# Designing a nanobody against CyaY

The target is the iron-sulfur cluster assembly protein CyaY, from Pseudomonadota.

Target sequence: MMTESEFIRASEALFEHIEDQIDENGWDFDCRFAGNVLTIEAGDGAQIIVNRHTPNQELWIAAKSGGYHFAEQNGKWLATRDGRDFYDVLNEALSAASGEAVEIAEL

Starting nanobody, numbered sequentially along the chain: QVQLQESGGGVVGPGGSLRLACAFSGRSFRVLIPAWFRQTPGEERDFVAAIDWADGATSYGDFVEGRFTITRDNAKNTVNLQMNFLKPEDTADYYCAAAILLEDDLVRYYWGQGTQVTVSS

Structure prediction before any mutation:
Amino acid sequence: MMTESEFIRASEALFEHIEDQIDENGWDFDCRFAGNVLTIEAGDGAQIIVNRHTPNQELWIAAKSGGYHFAEQNGKWLATRDGRDFYDVLNEALSAASGEAVEIAEL
Amino acid sequence: QVQLQESGGGVVGPGGSLRLACAFSGRSFRVLIPAWFRQTPGEERDFVAAIDWADGATSYGDFVEGRFTITRDNAKNTVNLQMNFLKPEDTADYYCAAAILLEDDLVRYYWGQGTQVTVSS
């Protein structure tokens, strides 16, 4: 189990990585982080929302396909309901929002 | 568009209770993940509670320590925060926020304007 500081560092690294991957690949998204909410906005205004829940050490994704809750296990973020990988859910949501294949590489 | 309207803030003594409500209104929308945050001057917003509208799963800030309960009312399009055993350190502006699915499958994050909670003797 991570400490609060470890969780904050891991989640910040993840968010920075997401932004870097978007920039490096030239995908048309704008990222904003404020108040423990990462907002990834597509060109048409659609947003994928990633909430950081530090006390629970969880990340939640909100996308048009629904809400997903992830906990860290052995260096991976896995959905608490069904074990789906965070990147699989995120990439599915980003691809649906942009209409093109988006694949943020796993950190 | 969608509007978030908080209510229920006010002044209460230590150990007291308040119930905050956030009403969602607008045209053709579905609330996905509503949440409460709080903020004191000069600080970033702190996570208080969230609920997944679809299945009722909840998450709470560590400082809540079982004193607050978030609930949703599907029929009224509201989310509530019952706050019990309030402490002076709970004094803050409380904000409703939510990821909301709009017409044409557009998701956007919305914030309310905030409601002040003051806990003082």

Every structure and outcome here is a model's prediction, untested by experiment.

## Step 1: arginine 108 to glycine, tyrosine 109 to glutamine

We begin in the nanobody's CDR3 loop. Arg108 hydrogen-bonds to the backbone of CyaY's Gly45, while Tyr109 rests against Val37 and Ile49, its backbone bonded to Gln47.

Computed binding goes down sharply, so the starting design remains the current lead. No reliable binding arrangement emerges, perhaps because two large contacting side chains go at once.

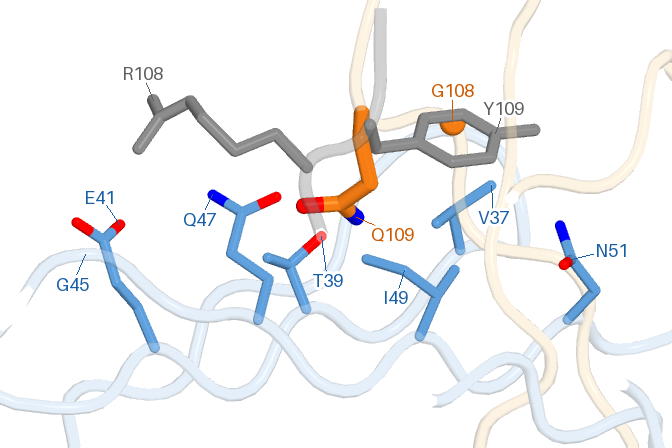
Arginine 108 to glycine and tyrosine 109 to glutamine, overlaid on the earlier pose, with old side chains gray, new ones orange, and target residues including Val37, Gly45 and Ile49 blue. The close-ups each come from a single predicted structure, whose polar contacts are dashed; the description keeps to bonds found in a majority of the models.

## Step 2: leucine 101 to glutamine, valine 107 to arginine

Both CDR3 residues touch the target's Lys64. Val107 also meets Ala63 and pairs backbones with Gln47.

This variant underperforms badly in silico and cannot be placed with confidence. Polar side chains may suit this spot poorly, especially a positive one beside a lysine.

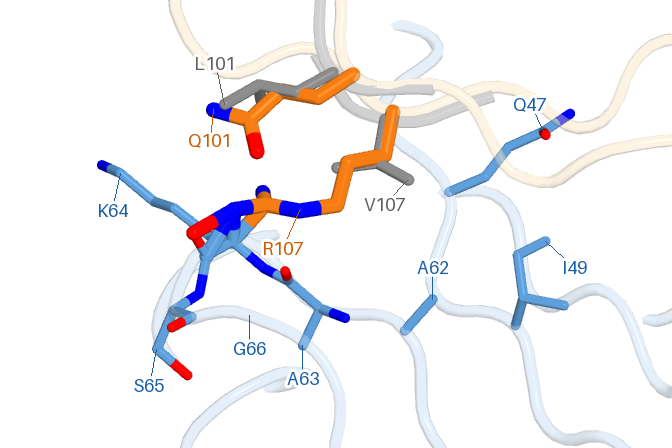
Leucine 101 to glutamine and valine 107 to arginine, near the target's Gln47, Ala63 and Lys64.

## Step 3: aspartate 52 to glutamate, alanine 99 to valine

In CDR2, Asp52 lies against CyaY's Trp60, hydrogen-bonds to His69 and forms a salt bridge with Arg81. Ala99, in CDR3, grazes Ile49 and Ala62.

The pair is computed to be highly unfavorable. Both side chains grow, so crowding is possible, but there is no dependable structure to confirm it.

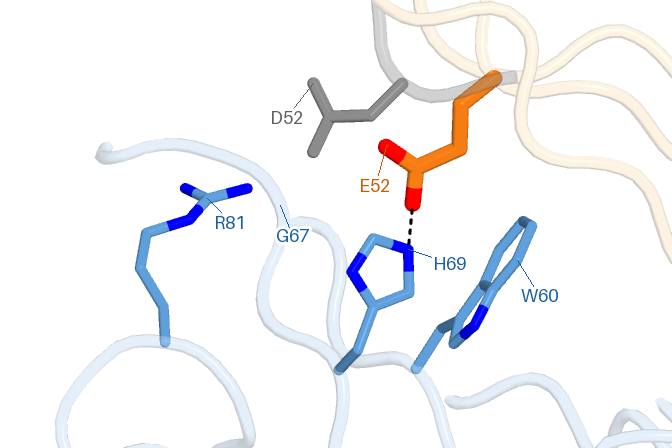
Aspartate 52 to glutamate, with the target's Trp60, His69 and Arg81.

## Step 4: alanine 50 to leucine, aspartate 52 to isoleucine

Ala50, also in CDR2, just brushes the target's His53 and Trp60, and Asp52 engages Trp60, His69 and Arg81.

The variant is predicted to bind far more weakly, again with an uncertain placement. Branched side chains may fit poorly against Trp60, though either mutation could be responsible.

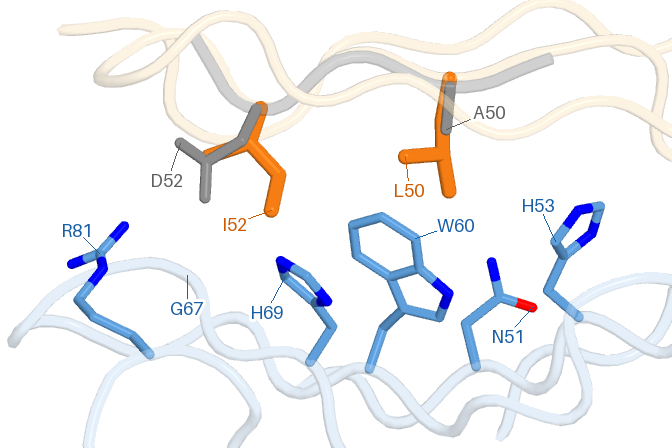
Alanine 50 to leucine and aspartate 52 to isoleucine, near the target's His53, Trp60 and His69.

## Step 5: serine 59 to leucine

Ser59, in CDR2, hydrogen-bonds to CyaY's Asn56 and touches Trp60.

Computed binding goes down. Leucine contacts His53, Asn56 and Trp60 but has no hydroxyl, so the added packing apparently fails to repay the lost hydrogen bond.

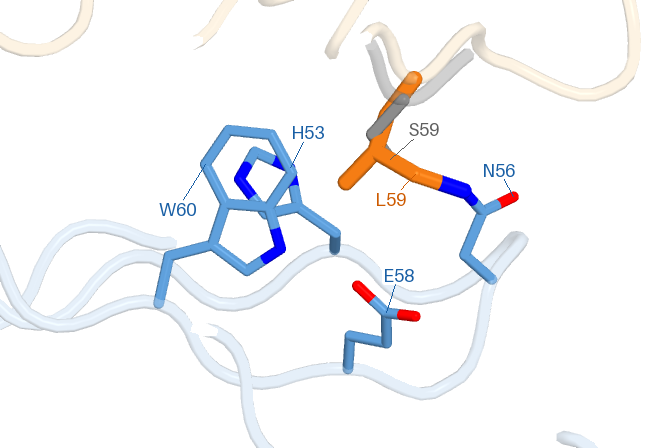
Serine 59 to leucine, beside the target's His53, Asn56 and Trp60.

## Step 6: serine 59 to tyrosine, leucine 101 to glutamine

Ser59 sits against the target's Asn56 and Trp60, and Leu101 against Lys64.

The combination strongly underperforms in silico, yielding no trustworthy complex. Tyrosine carries its hydroxyl much farther out than serine, which may matter, but Gln101 could contribute too.

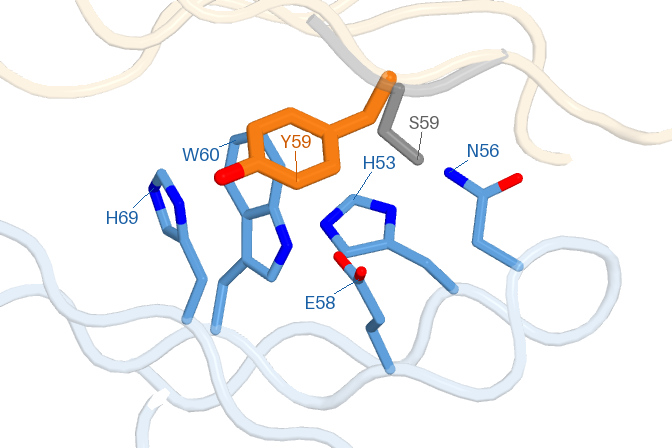
Serine 59 to tyrosine, overlaid on the earlier pose near the target's His53, Asn56 and Trp60.

## Step 7: leucine 106 to isoleucine

Leu106, in CDR3, leans on CyaY's Gly45 and Ala46.

This mutation is computed to be favorable, and the variant becomes the current lead. Isoleucine touches only Ala46, so the contacts don't explain the gain. Its branching close to the backbone may help hold the loop in shape.

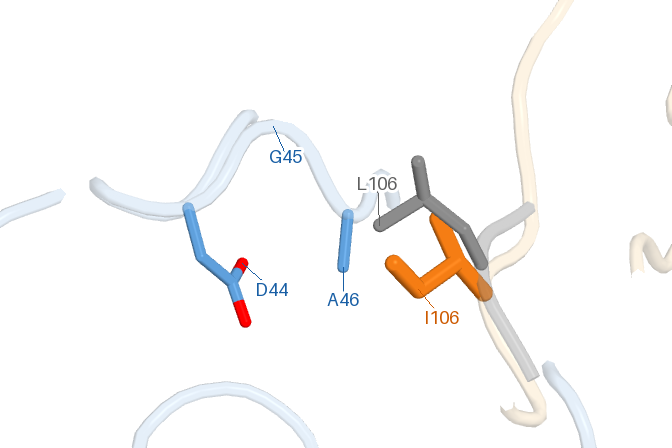
Leucine 106 to isoleucine, beside the target's Asp44, Gly45 and Ala46.

## Step 8: aspartate 52 to tyrosine, aspartate 55 to glutamate

Both CDR2 aspartates form salt bridges with the target's Arg81, and Asp52 also bonds to His69.

Computed binding drops steeply, and the docking becomes unreliable. A bulky ring and a longer acid together may disturb the fit around these target residues.

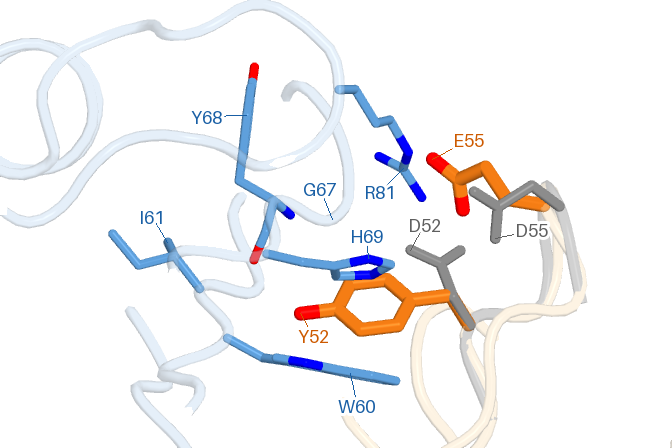
Aspartate 52 to tyrosine and aspartate 55 to glutamate, overlaid on the earlier pose near the target's His69 and Arg81.

## Step 9: aspartate 55 to arginine, isoleucine 106 to valine

Asp55 pairs with CyaY's Arg81, while Ile106 touches Ala46.

The variant is predicted to bind more weakly. Arg55 puts positive charge against Arg81, the Asp52 salt bridge also disappears, and Val106 makes no lasting contact. Repulsion is a plausible cause, though the shorter valine could share the blame.

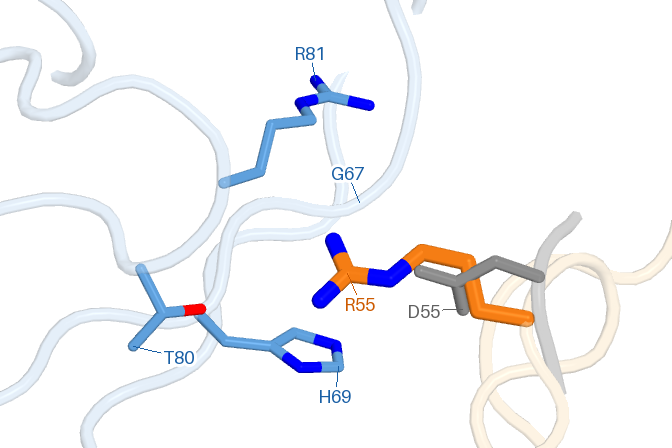
Aspartate 55 to arginine, near the target's His69 and Arg81.

## Step 10: isoleucine 33 to tryptophan, tyrosine 109 to methionine

Ile33, in CDR1, nestles against the target's Trp60 and Ala62. Tyr109 covers Val37 and Ile49.

These mutations are computed to be very unfavorable. Trp33 trades Ala62 for Asn51, and Met109 keeps Ile49 and the backbone bond to Gln47 but loses Val37. Both remain hydrophobic, which suggests that shape matters here.

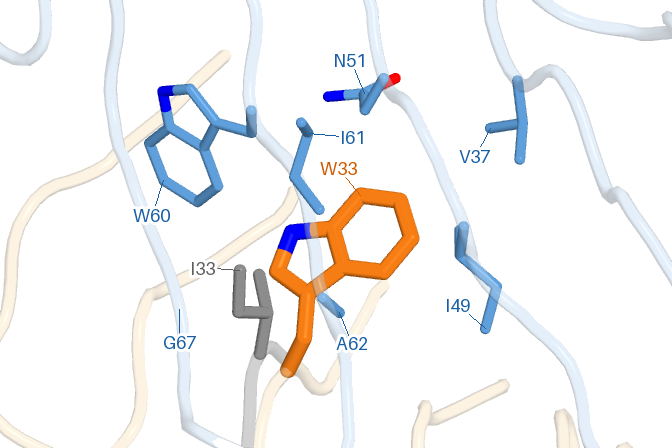
Isoleucine 33 to tryptophan, among the target's Asn51, Trp60 and Ala62.

## Step 11: valine 107 to glutamine, arginine 108 to threonine

Val107 pairs backbones with CyaY's Gln47 and touches Ala63 and Lys64. In the current lead, Arg108 contacts Gly45 and Gln47 and forms a salt bridge with Glu41.

Computed binding falls a long way. The nanobody shifts, with Gln107 bonding to the backbone of Ala62 and Thr108 only skimming Ala46 and Gln47. New hydrogen bonds elsewhere seem unable to replace the backbone pairing and salt bridge.

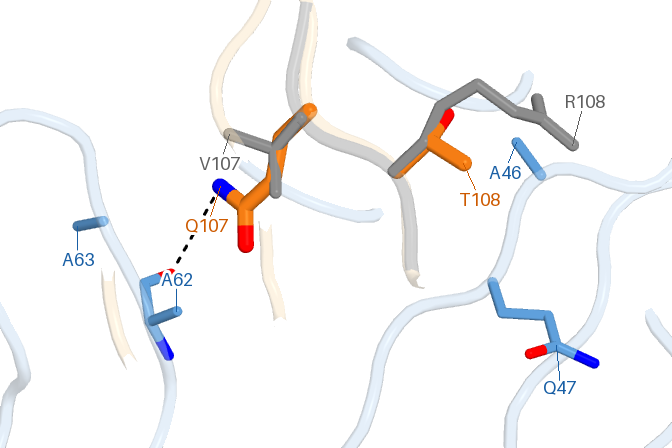
Valine 107 to glutamine and arginine 108 to threonine, with the old binder overlaid on the new pose near the target's Gln47 and Ala62.

## Step 12: leucine 32 to arginine, tyrosine 109 to arginine

Leu32, in CDR1, hardly reaches the target's Ala63, whereas Tyr109 spans Val37 and Ile49.

The design underperforms by a wide margin in silico. Arg32 gains hydrogen bonds to the backbone of Ala63 and Lys64, but Arg109 loses Ile49. This hydrophobic patch probably prefers a ring to a charge, although Tyr109 has not been changed alone.

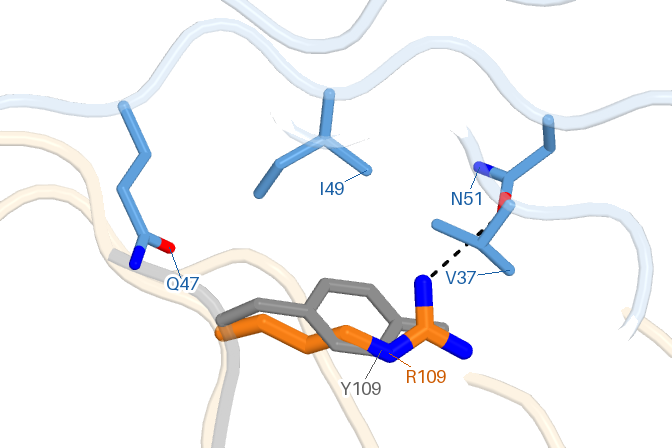
Tyrosine 109 to arginine, near the target's Val37, Gln47 and Ile49.

## Step 13: aspartate 55 to arginine

Here the nanobody's Asp55, a partner of CyaY's Arg81, changes by itself.

Computed binding goes down. As in step 9, the arginines sit close together and Asp52 loses its salt bridge. The charge reversal is therefore costly without Val106, most likely through repulsion and lost ion pairing.

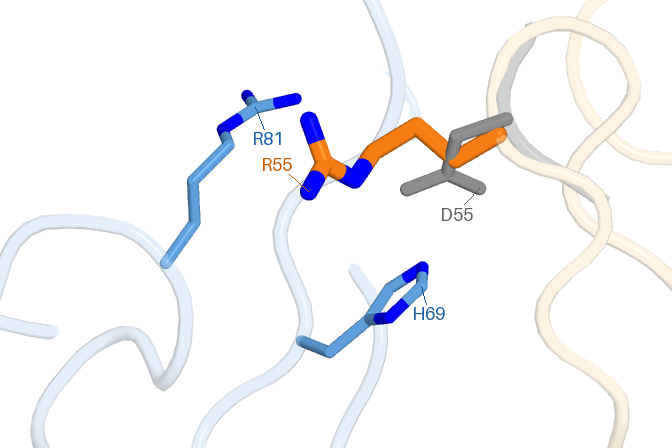
Aspartate 55 to arginine, with the target's His69 and Arg81.

## Step 14: aspartate 104 to asparagine, isoleucine 106 to histidine

In CDR3, Asp104 has no persistent partner on the target, and Ile106 touches Ala46.

This variant is predicted to bind more tightly and takes over as the current lead. His106 keeps Ala46 and adds packing and a hydrogen bond with Asp44. Asn104 still makes no stable contact, but removing a negative charge may help near an acidic target, so we cannot divide the credit.

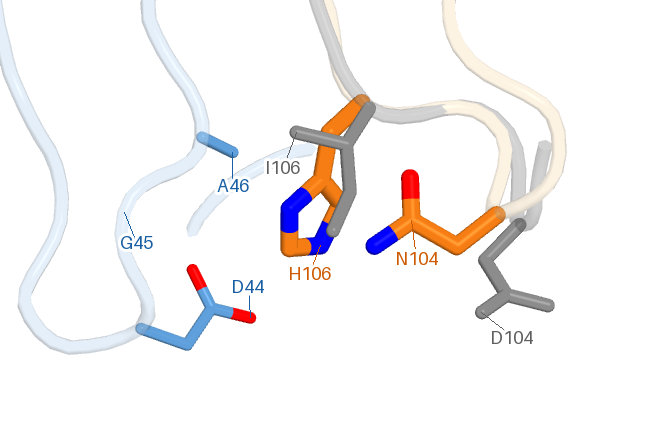
Aspartate 104 to asparagine and isoleucine 106 to histidine, near the target's Asp44, Gly45 and Ala46.

## Step 15: aspartate 52 to glycine

Asp52 still engages CyaY's His69 and Arg81.

The mutation is computed to be unfavorable. Glycine merely brushes Trp60, and although the nanobody's Asp55 picks up His69, the Ser59 bond to Asn56 and the Arg108 bridge to Glu41 are lost. Emptying this site seems to loosen the wider interface.

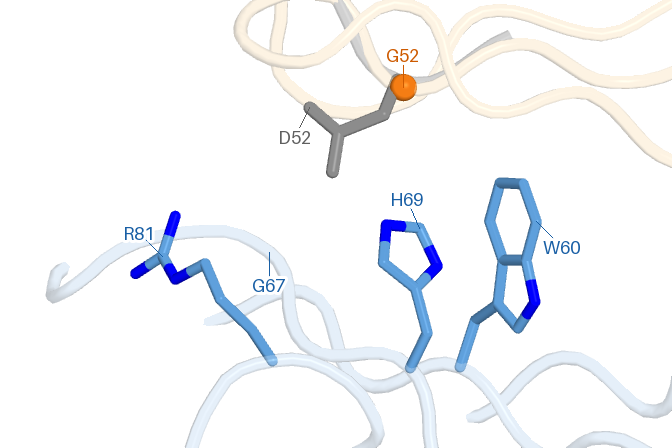
Aspartate 52 to glycine, near the target's Trp60, His69 and Arg81.

## Step 16: leucine 32 to isoleucine, aspartate 52 to methionine

Leu32 grazes the target's Ala63, and Asp52 makes its polar contacts with His69 and Arg81.

The pair outperforms the current lead in silico and replaces it. Ile32 settles on Ala62, while Met52 stretches across Trp60, Gly67, Tyr68 and His69. The nanobody's Asp55 bonds to His69 and its Thr58 backbone to Asn56, though His106 loses its bond to Asp44. Flexible, unbranched packing may compensate for the lost salt bridge, but Ile32 could also be contributing.

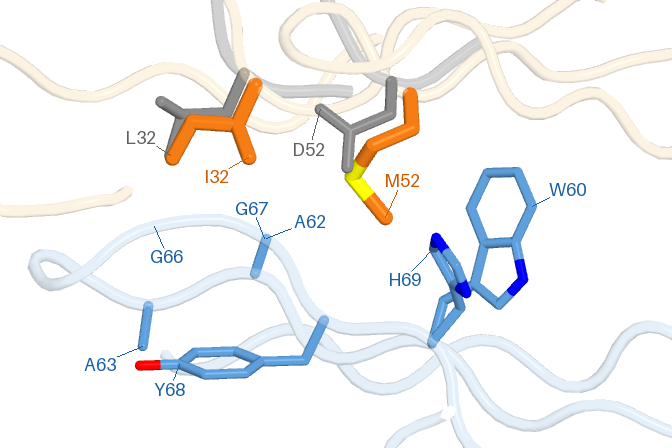
Leucine 32 to isoleucine and aspartate 52 to methionine, with the target's Trp60, Ala62, Gly67, Tyr68 and His69.

## Step 17: alanine 99 to asparagine, arginine 108 to proline

Ala99 now rests on CyaY's Ile49, and Arg108 engages Glu41, Gly45 and Gln47.

Computed binding plunges, leaving no convincing complex. Proline removes the charge and may distort the backbone beside Val107, while asparagine brings a polar group to a hydrophobic contact.

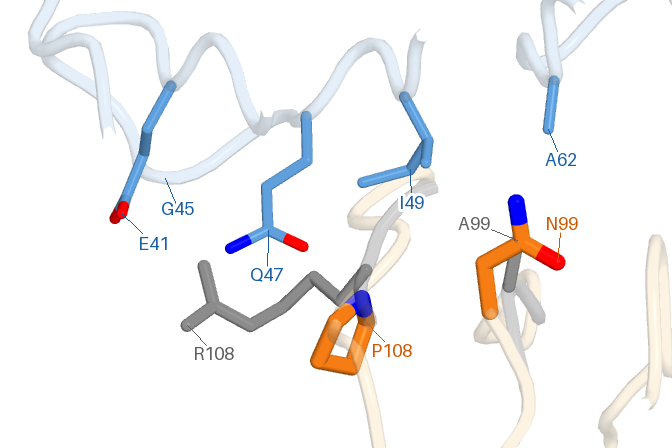
Alanine 99 to asparagine and arginine 108 to proline, near the target's Glu41, Gln47 and Ile49.

## Step 18: methionine 52 to threonine, serine 59 to asparagine

Met52 spans the target's Trp60 and Gly67 through His69. Ser59 now hydrogen-bonds to both His53 and Asn56.

The variant is predicted to bind much more weakly. Thr52 reaches only Gly67, and Asn59 stays in contact but loses serine's hydrogen bonds. These losses probably outweigh the restored bond from His106 to Asp44.

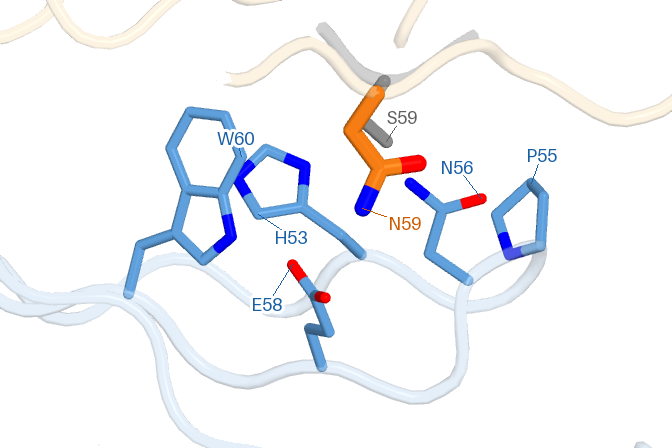
Serine 59 to asparagine, beside the target's His53, Asn56 and Trp60.

## Step 19: isoleucine 32 to methionine, methionine 52 to proline

Ile32 lies on CyaY's Ala62, and Met52 across Trp60, Gly67, Tyr68 and His69.

The result is computed to be strongly unfavorable. Met32 adds Gly66, but Pro52 gives up Gly67 and Tyr68. The nanobody's Ile33 also leaves Ala62, and its Asp55 no longer bonds to His69. Proline may be too short and rigid here, though the effects are not separated.

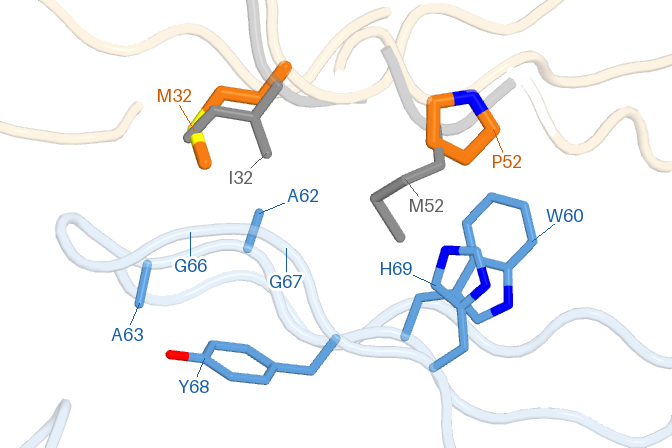
Isoleucine 32 to methionine and methionine 52 to proline, near the target's Ala62, Gly67, Tyr68 and His69.

## The final design

The best design comes from step 16 and carries Ile32, Met52, Asn104 and His106. It is predicted to bind far more tightly than the start, with a confidently modelled interface.

Final sequence: QVQLQESGGGVVGPGGSLRLACAFSGRSFRVIIPAWFRQTPGEERDFVAAIMWADGATSYGDFVEGRFTITRDNAKNTVNLQMNFLKPEDTADYYCAAAILLENDHVRYYWGQGTQVTVSS

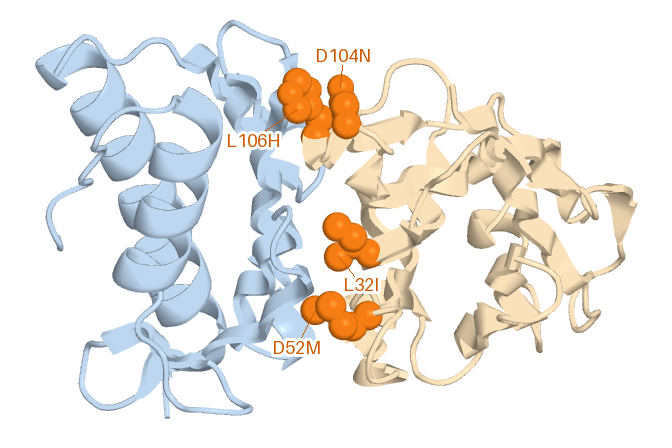
The final complex, with CyaY pale blue, the nanobody pale orange and side chains that differ from the start as orange spheres.

## What CyaY wants from a binder

In CDR3, the predictions favor Val107 paired backbone to backbone with the target's Gln47, Arg108 reaching Glu41, and Tyr109 covering Val37 and Ile49. They also favor a small Ala99, a nonpolar Leu101 against Lys64, and His106 near Asp44 in combination with a neutral Asn104.

Around the target's Trp60 and Ala62, they favor isoleucines at nanobody positions 32 and 33, a small Ala50 and a flexible Met52. Ser59 supplies a compact hydrogen-bonding group for His53 and Asn56, and Asp55 a partner for His69. Framework Phe37 and Phe47, never varied, add packing against Asn36, Val37 and His53.

The clearest things to avoid, each computed as a single mutation, are arginine at nanobody position 55, glycine at 52 and leucine at 59. The paired mutations also argue against replacing residues 107 to 109 or introducing proline at 52 or 108, with less certainty about each individual change.